# Exploring a nanobody interface with ribosomal protein uL6

The target is a bacterial large ribosomal subunit protein uL6 alpha-beta domain-containing protein.

Target sequence, possibly a single domain: MSKIGKRPIKLVQDVKVAFNNRVLEVKGPKGSLSSRHIGIDLVIDNETLSVIPSNEGSTKTALIGTTWKLINNMIHGVSQGFQKQLNLVGVGF

Starting nanobody, numbered sequentially along the chain: DVQLVESGGGSVQAGGSLRLSCAASGKTSRIRTMGWFRQAPGKEREGVAAGLVGNDYTYYADSVKGRFTVSLDNAENTVYLQMNSLKPEDTALYYCAADNFYTIGSLRVEDFAYWGQGTQVTVSS

The two are predicted to dock like this:
């Protein structure tokens, strides 16, 4: 079907999430982040979070893809942080 | 703001069964996860089982898989723990716990905000 931004985001055990009043909250070992999302809905099922169109109007595919990337980055950031690139620089023989 | 009250504890012989209940009251509309923890004397509190509100997802500690079943009644804000094939090592004070976030697969104490007073389960050999 659609290949952009529609695959579920896998949630990890050290991250917890809530979506209330259009505000997504994510908490993990590295901190907490929140964001407001209008024009989409979020579905939490088992260990995944999916970004789907809102039931009230046209939702552009670009919004779904952008929202997906933002949320994936939020989850990664509160879980492991954004410092993995430093480890790659320091790896040698 | 959220109160959790456990019931159903008691004494049983090894191989027996018990069913625990926990009712939530107060500001329950944002509860997203409910579950069970236990603490044996001299040990740290450990997670047993939990489930997500409005969802069929349940998860268990390895030590109880296949013997314990957690279930939620969303209309009653109640979580249940069916404990079968009980062993003496299941003896503990069992706590109900809840959180306003979905705690995906987590049985860590720090991921649950609300706690009951506990109900004693004693399994004799």
């Amino acid at each position: 079907m659609s290949k952009i931004g529609k695959r579920p985001i896998k949630l990890v055990q050290d991250v917890k999430v809530a979506f209330n009043n259009r505000v997504l909250e994510v908490k993990g070992p590295k901190g907490s982040l929140s964001s407001r999302h209008i024009g989409i809905d979020l579905v939490i099922d088992n260990e995944t979070l999916s970004v789907i169109p809102s039931n009230e109007g046209s939702t552009k595919t670009a919004l779904i893809g952008t929202t997906w990337k933002l949320i994936n980055n939020m989850i990664h950031g509160v879980s492991q942080g954004f410092q993995k690139q430093l480890n790659l620089v320091g790896v040698g023989f | 703001d959220v109160q959790l009250v456990e019931s159903g504890g008691g004494s049983v012989q090894a191989g027996g069964s018990l069913r625990l209940s926990c009712a939530a009251s107060g500001k329950t509309s944002r509860i997203r996860t409910m579950g069970w923890f236990r603490q044996a004397p001299g040990k740290e509190r450990e997670g047993v089982a939990a489930g997500l509100v409005g969802n069929d997802y349940t998860y268990y500690a390895d030590s109880v898989k296949g013997r314990f079943t957690v279930s939620l009644d969303n209309a009653e804000n109640t979580v249940y723990l069916q404990m079968n094939s009980l062993k003496p090592e299941d003896t503990a004070l069992y706590y109900c716990a809840a959180d306003n976030f979905y705690t995906i697969g987590s049985l860590r104490v720090e991921d649950f905000a609300y706690w009951g007073q506990g109900t004693q389960v004693t399994v004799s050999s």

All structures and changes in binding described here are computed predictions, not measurements.

## 1. What does N55D+I104V do?

The binder's N55 hydrogen-bonds to the backbone of target I44, while I104 rests against target L11 and E47. Predicted binding is far weaker, so the starting design remains the running best. No reliable pose emerges, and the two effects cannot be separated.

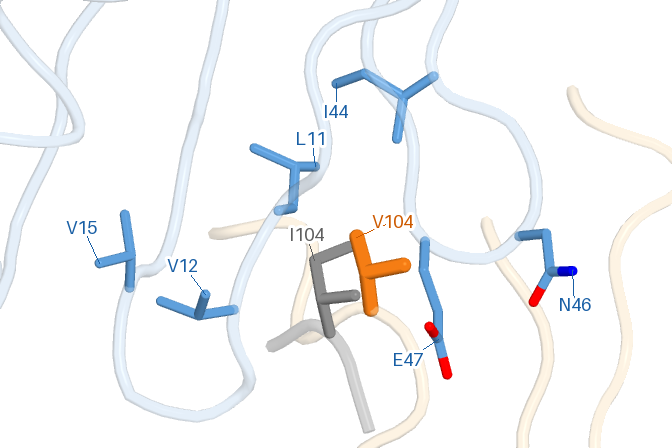
I104V near target L11, V12, V15, I44, N46 and E47, with the old side chain gray, the new one orange and target residues blue. In every panel, a dashed line is a polar contact in that particular model; the description keeps to bonds found in a majority of the models.

## 2. How does Y102F+I104E+R108K fare?

Binder Y102 pairs backbones with target V17 and touches V17 and I44. I104 meets target L11 and E47, and R108 meets target D14. The variant scores far below the running best and cannot be placed with confidence. A glutamate beside target E47 may be repelled, though any of the substitutions could contribute.

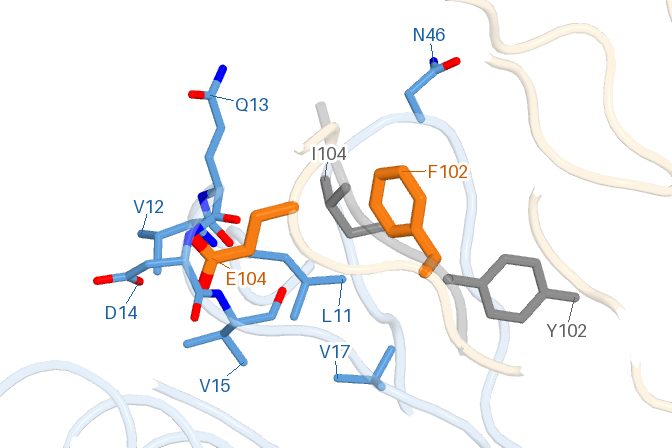
I104E+Y102F overlaid on the earlier pose, near target L11, V15, V17 and N46.

## 3. What about Y102S alone?

This removes the binder ring lying against target V17 and I44. Computed binding goes down sharply, leaving the pose uncertain. Serine can still make backbone hydrogen bonds, so the missing side-chain packing is the likely cause.

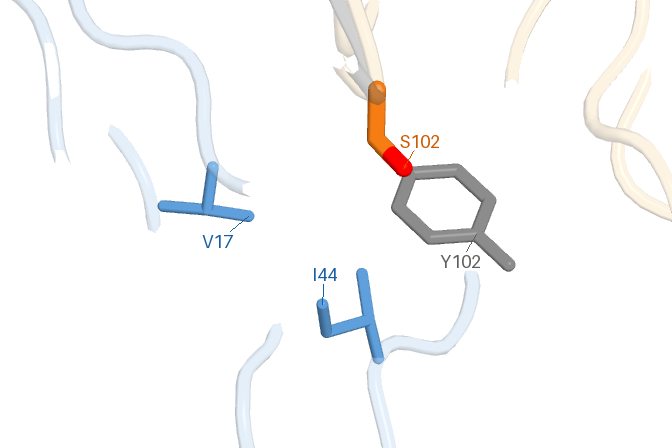
Y102S beside target V17 and I44.

## 4. What does T103I change?

Binder T103 leans on target K16. The substitution is predicted to improve binding and joins the running best. I103 touches the same lysine, and its greasier side chain probably suits the hydrocarbon stem of K16 better.

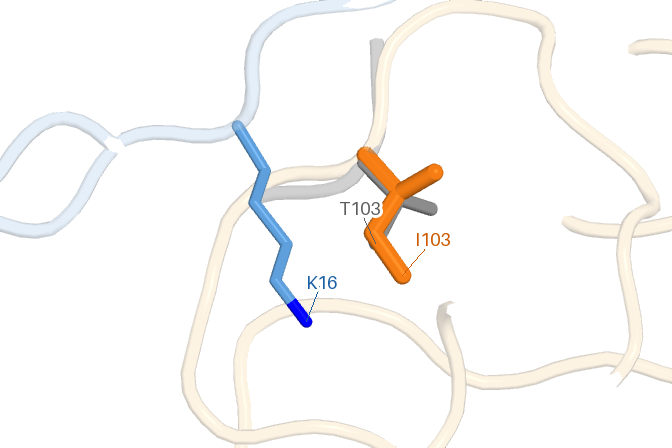
T103I beside target K16.

## 5. How does N55S+S106H compare?

Binder N55 bonds to the backbone of target I44, and S106 grazes target Q13. The pair scores below the running best and is dropped. H106 settles against Q13, but S55 hardly reaches I44; the new packing may not repay the lost hydrogen bond.

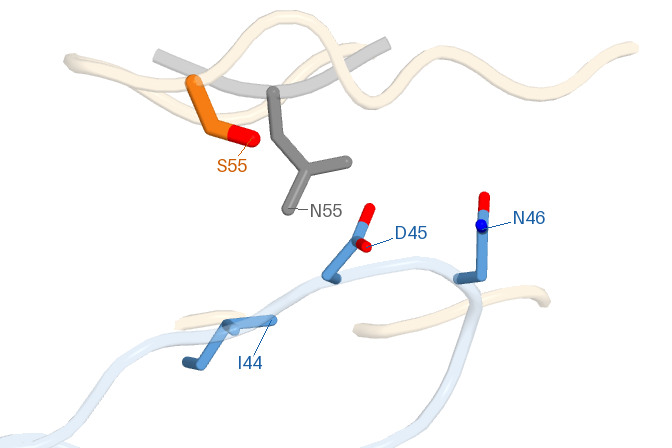
N55S near target I44, D45 and N46.

## 6. What happens with F101R?

Binder F101 spreads across target K16, V17, A18, E25 and K27. Arginine is predicted to be severely damaging. There is no dependable pose, but a positive charge near those lysines is plausibly repelled.

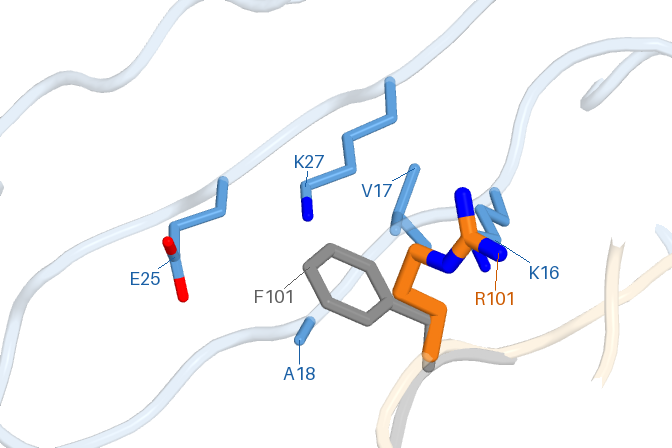
F101R overlaid on the earlier pose, with target K16, V17, A18, E25 and K27.

## 7. What comes of N100V+I104N+G105T?

Binder N100 brushes target A18, I104 touches target L11 and E47, and the G105 backbone bonds to target Q13. Computed binding goes down steeply. With the pose unresolved, placing polar asparagine beside L11 is just one possible explanation.

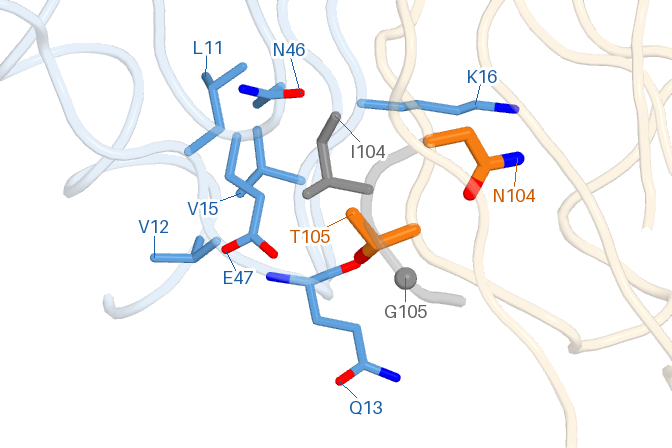
G105T+I104N overlaid on the earlier pose, near target L11, V12, Q13 and E47.

## 8. What does N55S+G105R do?

Binder N55 hydrogen-bonds to target I44, as the G105 backbone does to target Q13. Predicted binding is stronger, and both substitutions enter the running best. S55 now hydrogen-bonds to target D45, while R105 forms a salt bridge with target E47. Since N55S also appears in step 5, the new charge pair is the likelier source of the gain, though neither substitution is tested alone.

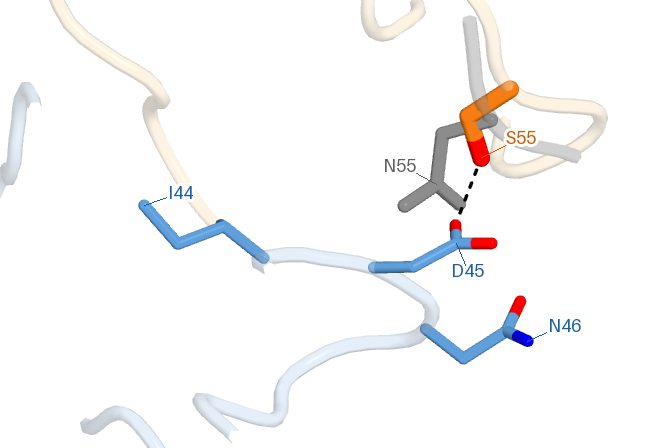
N55S beside target I44, D45 and N46.

## 9. How does L52W+N100R+D111Y fare?

Binder L52 has no lasting target contact, N100 skims target A18, and the D111 backbone bonds to target K16. The trio scores above the running best and replaces it.

W52 reaches target I44 and D45, while R100 still only skims A18. Y111 keeps the backbone bond, lies against target D14 and K16, and hydrogen-bonds to the D14 backbone. Binder I104 gains contact with target V12 and backbone pairing with target D14 and V15, although Y57 stops packing against target N46 and Y102 against target V17. The larger aromatics probably fill unused space, but the credit belongs to the set.

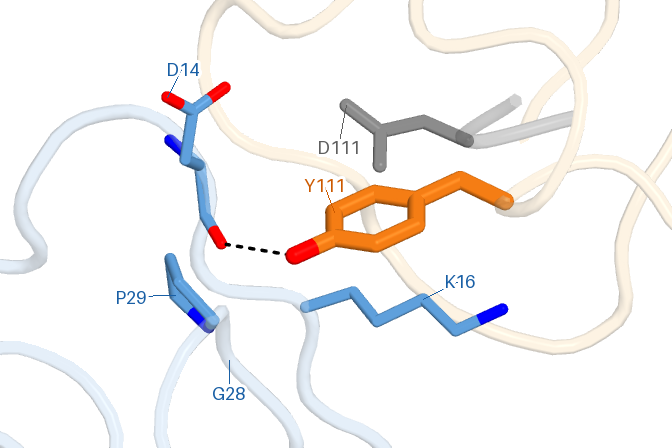
D111Y with target D14, K16, G28 and P29.

## 10. What about W52K+Y102W+Y111I?

Binder W52 covers target I44 and D45, Y102 touches I44, and Y111 engages target D14 and K16. The combination is predicted to impair binding and is set aside. W102 adds contacts with target D45 and N46, but K52 disengages, I111 loses the bond to D14, and binder R30 and R32 leave target N20. These losses seem to outweigh the gains.

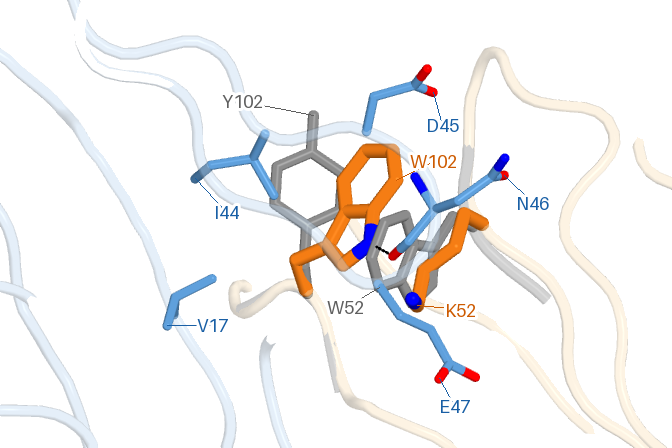
Y102W+W52K near target V17, I44, D45, N46 and E47.

## 11. What follows from R105L+R108S?

Binder R105 bonds to target Q13 and forms a salt bridge with target E47; R108 forms another with target D14. Predicted binding is much weaker. L105 only grazes target L11 and V12, S108 holds no steady contact, and binder S106 lets go of D14. Losing the positive partners for these acids is the likely reason.

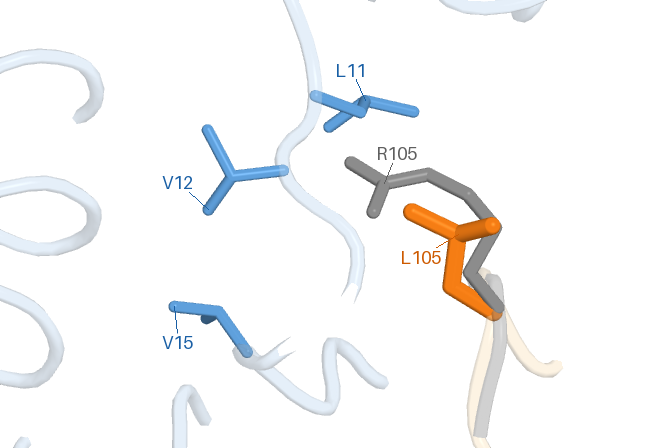
R105L near target L11, V12 and V15, with the old binder overlaid on the new pose.

## 12. What does I104L change?

Binder I104 nestles against target L11, V12, V15 and E47. Its isomer leucine scores below the running best. Backbone pairing survives, but the side chain trades V15 for target Q13, binder R105 loses a hydrogen bond to Q13, and binder R108 loses target D14. Isoleucine's shape may help position the surrounding loop.

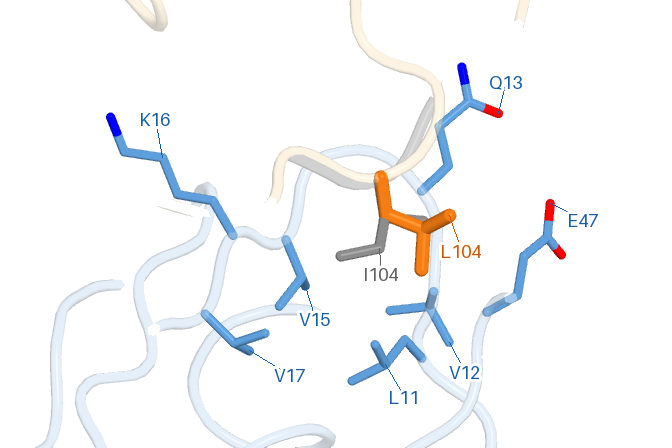
I104L among target L11, V12, Q13, V15 and E47.

## 13. How does R32Y+Y57I compare?

Binder R32 hydrogen-bonds to target N20, and Y57 to target E47. The pair is predicted to be tolerated, with about the same binding, and the running best stays. Y32 keeps a bond to N20, while I57 touches target N46 and E47 without one. Neither the original charge at 32 nor the hydroxyl at 57 appears essential.

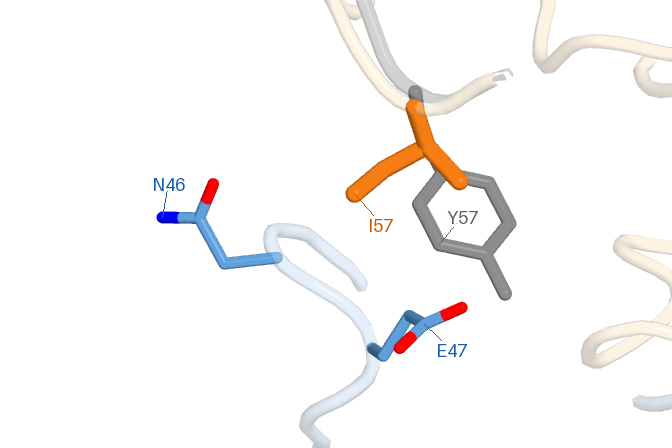
Y57I beside target N46 and E47.

## 14. What happens with Y57M+R105E?

Binder Y57 and R105 both engage target E47, and R105 also holds target Q13. Computed binding goes down heavily, with no trustworthy pose. Turning a salt bridge into facing negative charges is the likelier culprit, given that position 57 accepts a change in step 13.

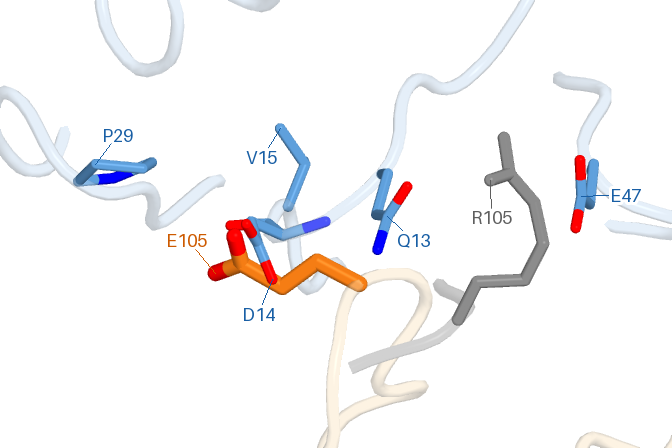
R105E overlaid on the earlier pose, with target Q13, D14, V15, P29 and E47.

## 15. What comes of Y102Q+I104L+Y111S?

Binder Y102 touches target I44, I104 sits by target L11, V12 and V15, and Y111 covers target D14 and K16. This variant scores far below the running best. Q102 and S111 retain only backbone bonds, and L104 loses its backbone pairing. A new salt bridge from binder R100 to target E25 apparently cannot compensate.

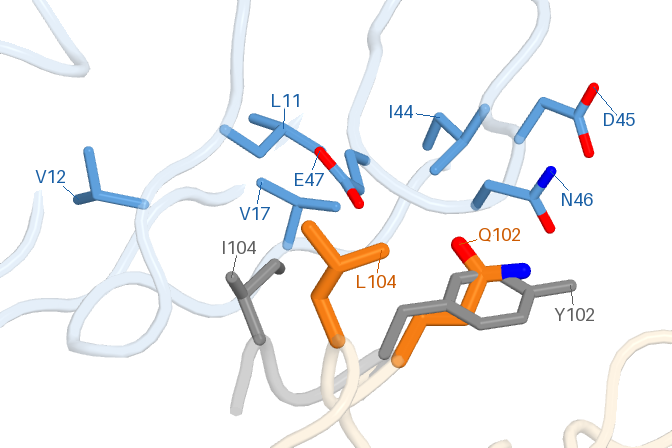
I104L+Y102Q near target L11, V12, V17, I44, N46 and E47.

## 16. What does D99W+Y102S+S106G do?

Binder D99 forms a salt bridge with target K16, Y102 meets target I44, and S106 bonds to target D14. The set is predicted to impair binding greatly. Its pose is uncertain, and Y102S, already costly alone, may be explanation enough.

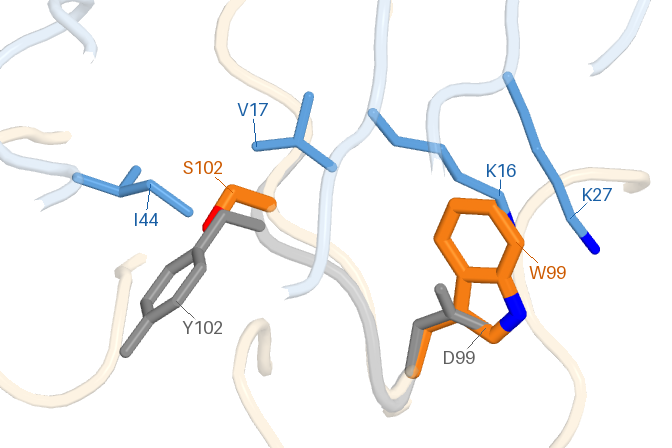
Y102S+D99W overlaid on the earlier pose, with target K16, V17, K27 and I44.

## 17. How does F101S+Y102H fare?

Binder F101 spans target K16, V17, A18, E25 and K27, while Y102 touches target I44. Predicted binding is essentially unchanged, and the pair is not carried forward. S101 still meets K16 and A18, H102 preserves the I44 contact and V17 backbone pairing, and binder Y111 reaches K27. Histidine's ring seems an adequate stand-in, and step 6 probably reflects arginine's arrival more than phenylalanine's loss.

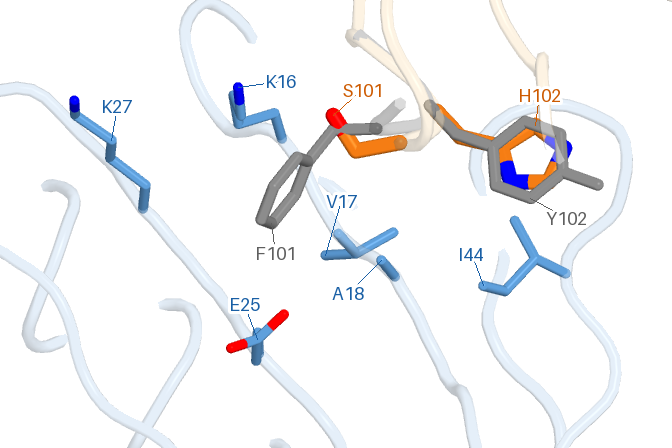
F101S+Y102H with target K16, V17, A18, E25, K27 and I44.

## 18. What about D99Q alone?

Binder D99 pairs its negative charge with target K16. Glutamine is predicted to be highly damaging, and no convincing pose is found. Being neutral and longer, it cannot reproduce the salt bridge, which suggests that this interaction anchors the loop.

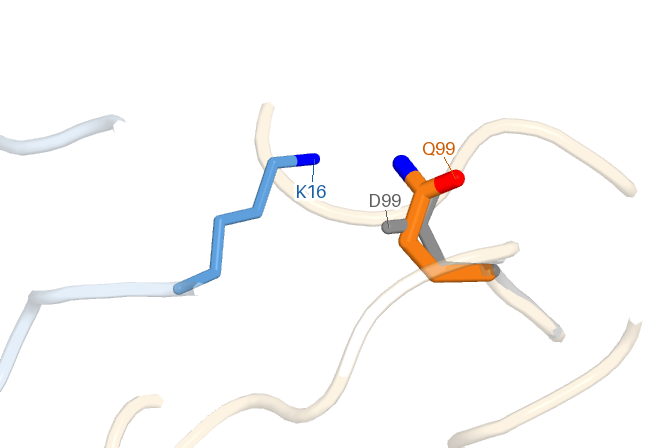
D99Q overlaid on the earlier pose, beside target K16.

## 19. What follows from D99I+Y102K?

Binder D99 holds target K16, while Y102 engages target V17 and I44. Predicted binding is far weaker, so the running best stands. The pose is unreliable, but removing the acid and adding a positive charge near K16 plausibly both hurt.

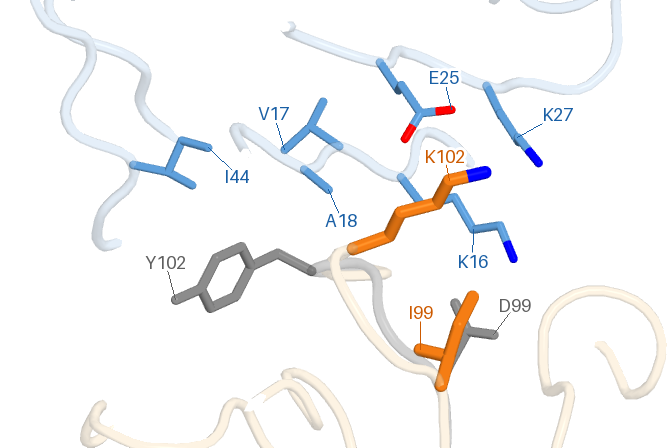
Y102K+D99I overlaid on the earlier pose, near target K16, V17, K27 and I44.

## Which design comes out ahead?

The overall best is the design from step 9, carrying L52W+N55S+N100R+T103I+G105R+D111Y. It scores far above the start, and its interface is modelled with confidence.

Final sequence: DVQLVESGGGSVQAGGSLRLSCAASGKTSRIRTMGWFRQAPGKEREGVAAGWVGSDYTYYADSVKGRFTVSLDNAENTVYLQMNSLKPEDTALYYCAADRFYIIRSLRVEYFAYWGQGTQVTVSS

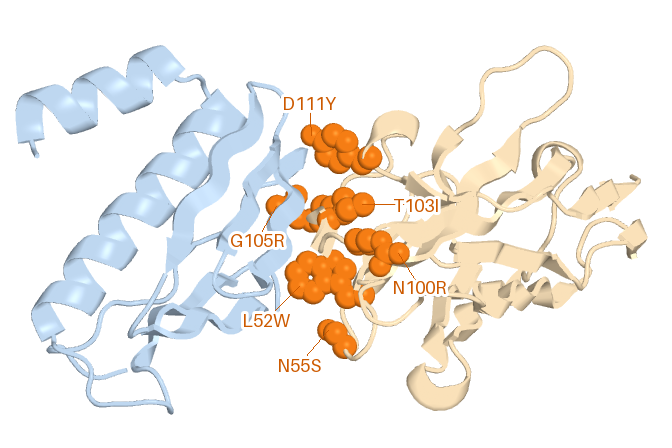
The final complex, with the target pale blue, the binder pale orange and side chains that differ from the start as orange spheres.

## What does this target want from a binder?

The predictions favor an interface carried by CDR3, the nanobody's third binding loop, whose residues 102 and 104 pair backbones with the target strand from D14 to V17. Matching charges surround that pairing: binder D99 for target K16, R105 for target E47, and R108 for target D14. Of these, only D99 is tested alone.

For packing, they favor isoleucine at binder positions 103 and 104 and a ring such as tyrosine or histidine at 102, against target I44. Large aromatics at binder 52 and 111 look useful, on evidence from combined substitutions. Binder positions 32, 57 and 101 allow some variety.

The predictions argue against neutralizing binder D99, putting arginine at 101, shrinking 102 to serine, removing the positive charges at 105 and 108 together, or replacing I104, even with leucine.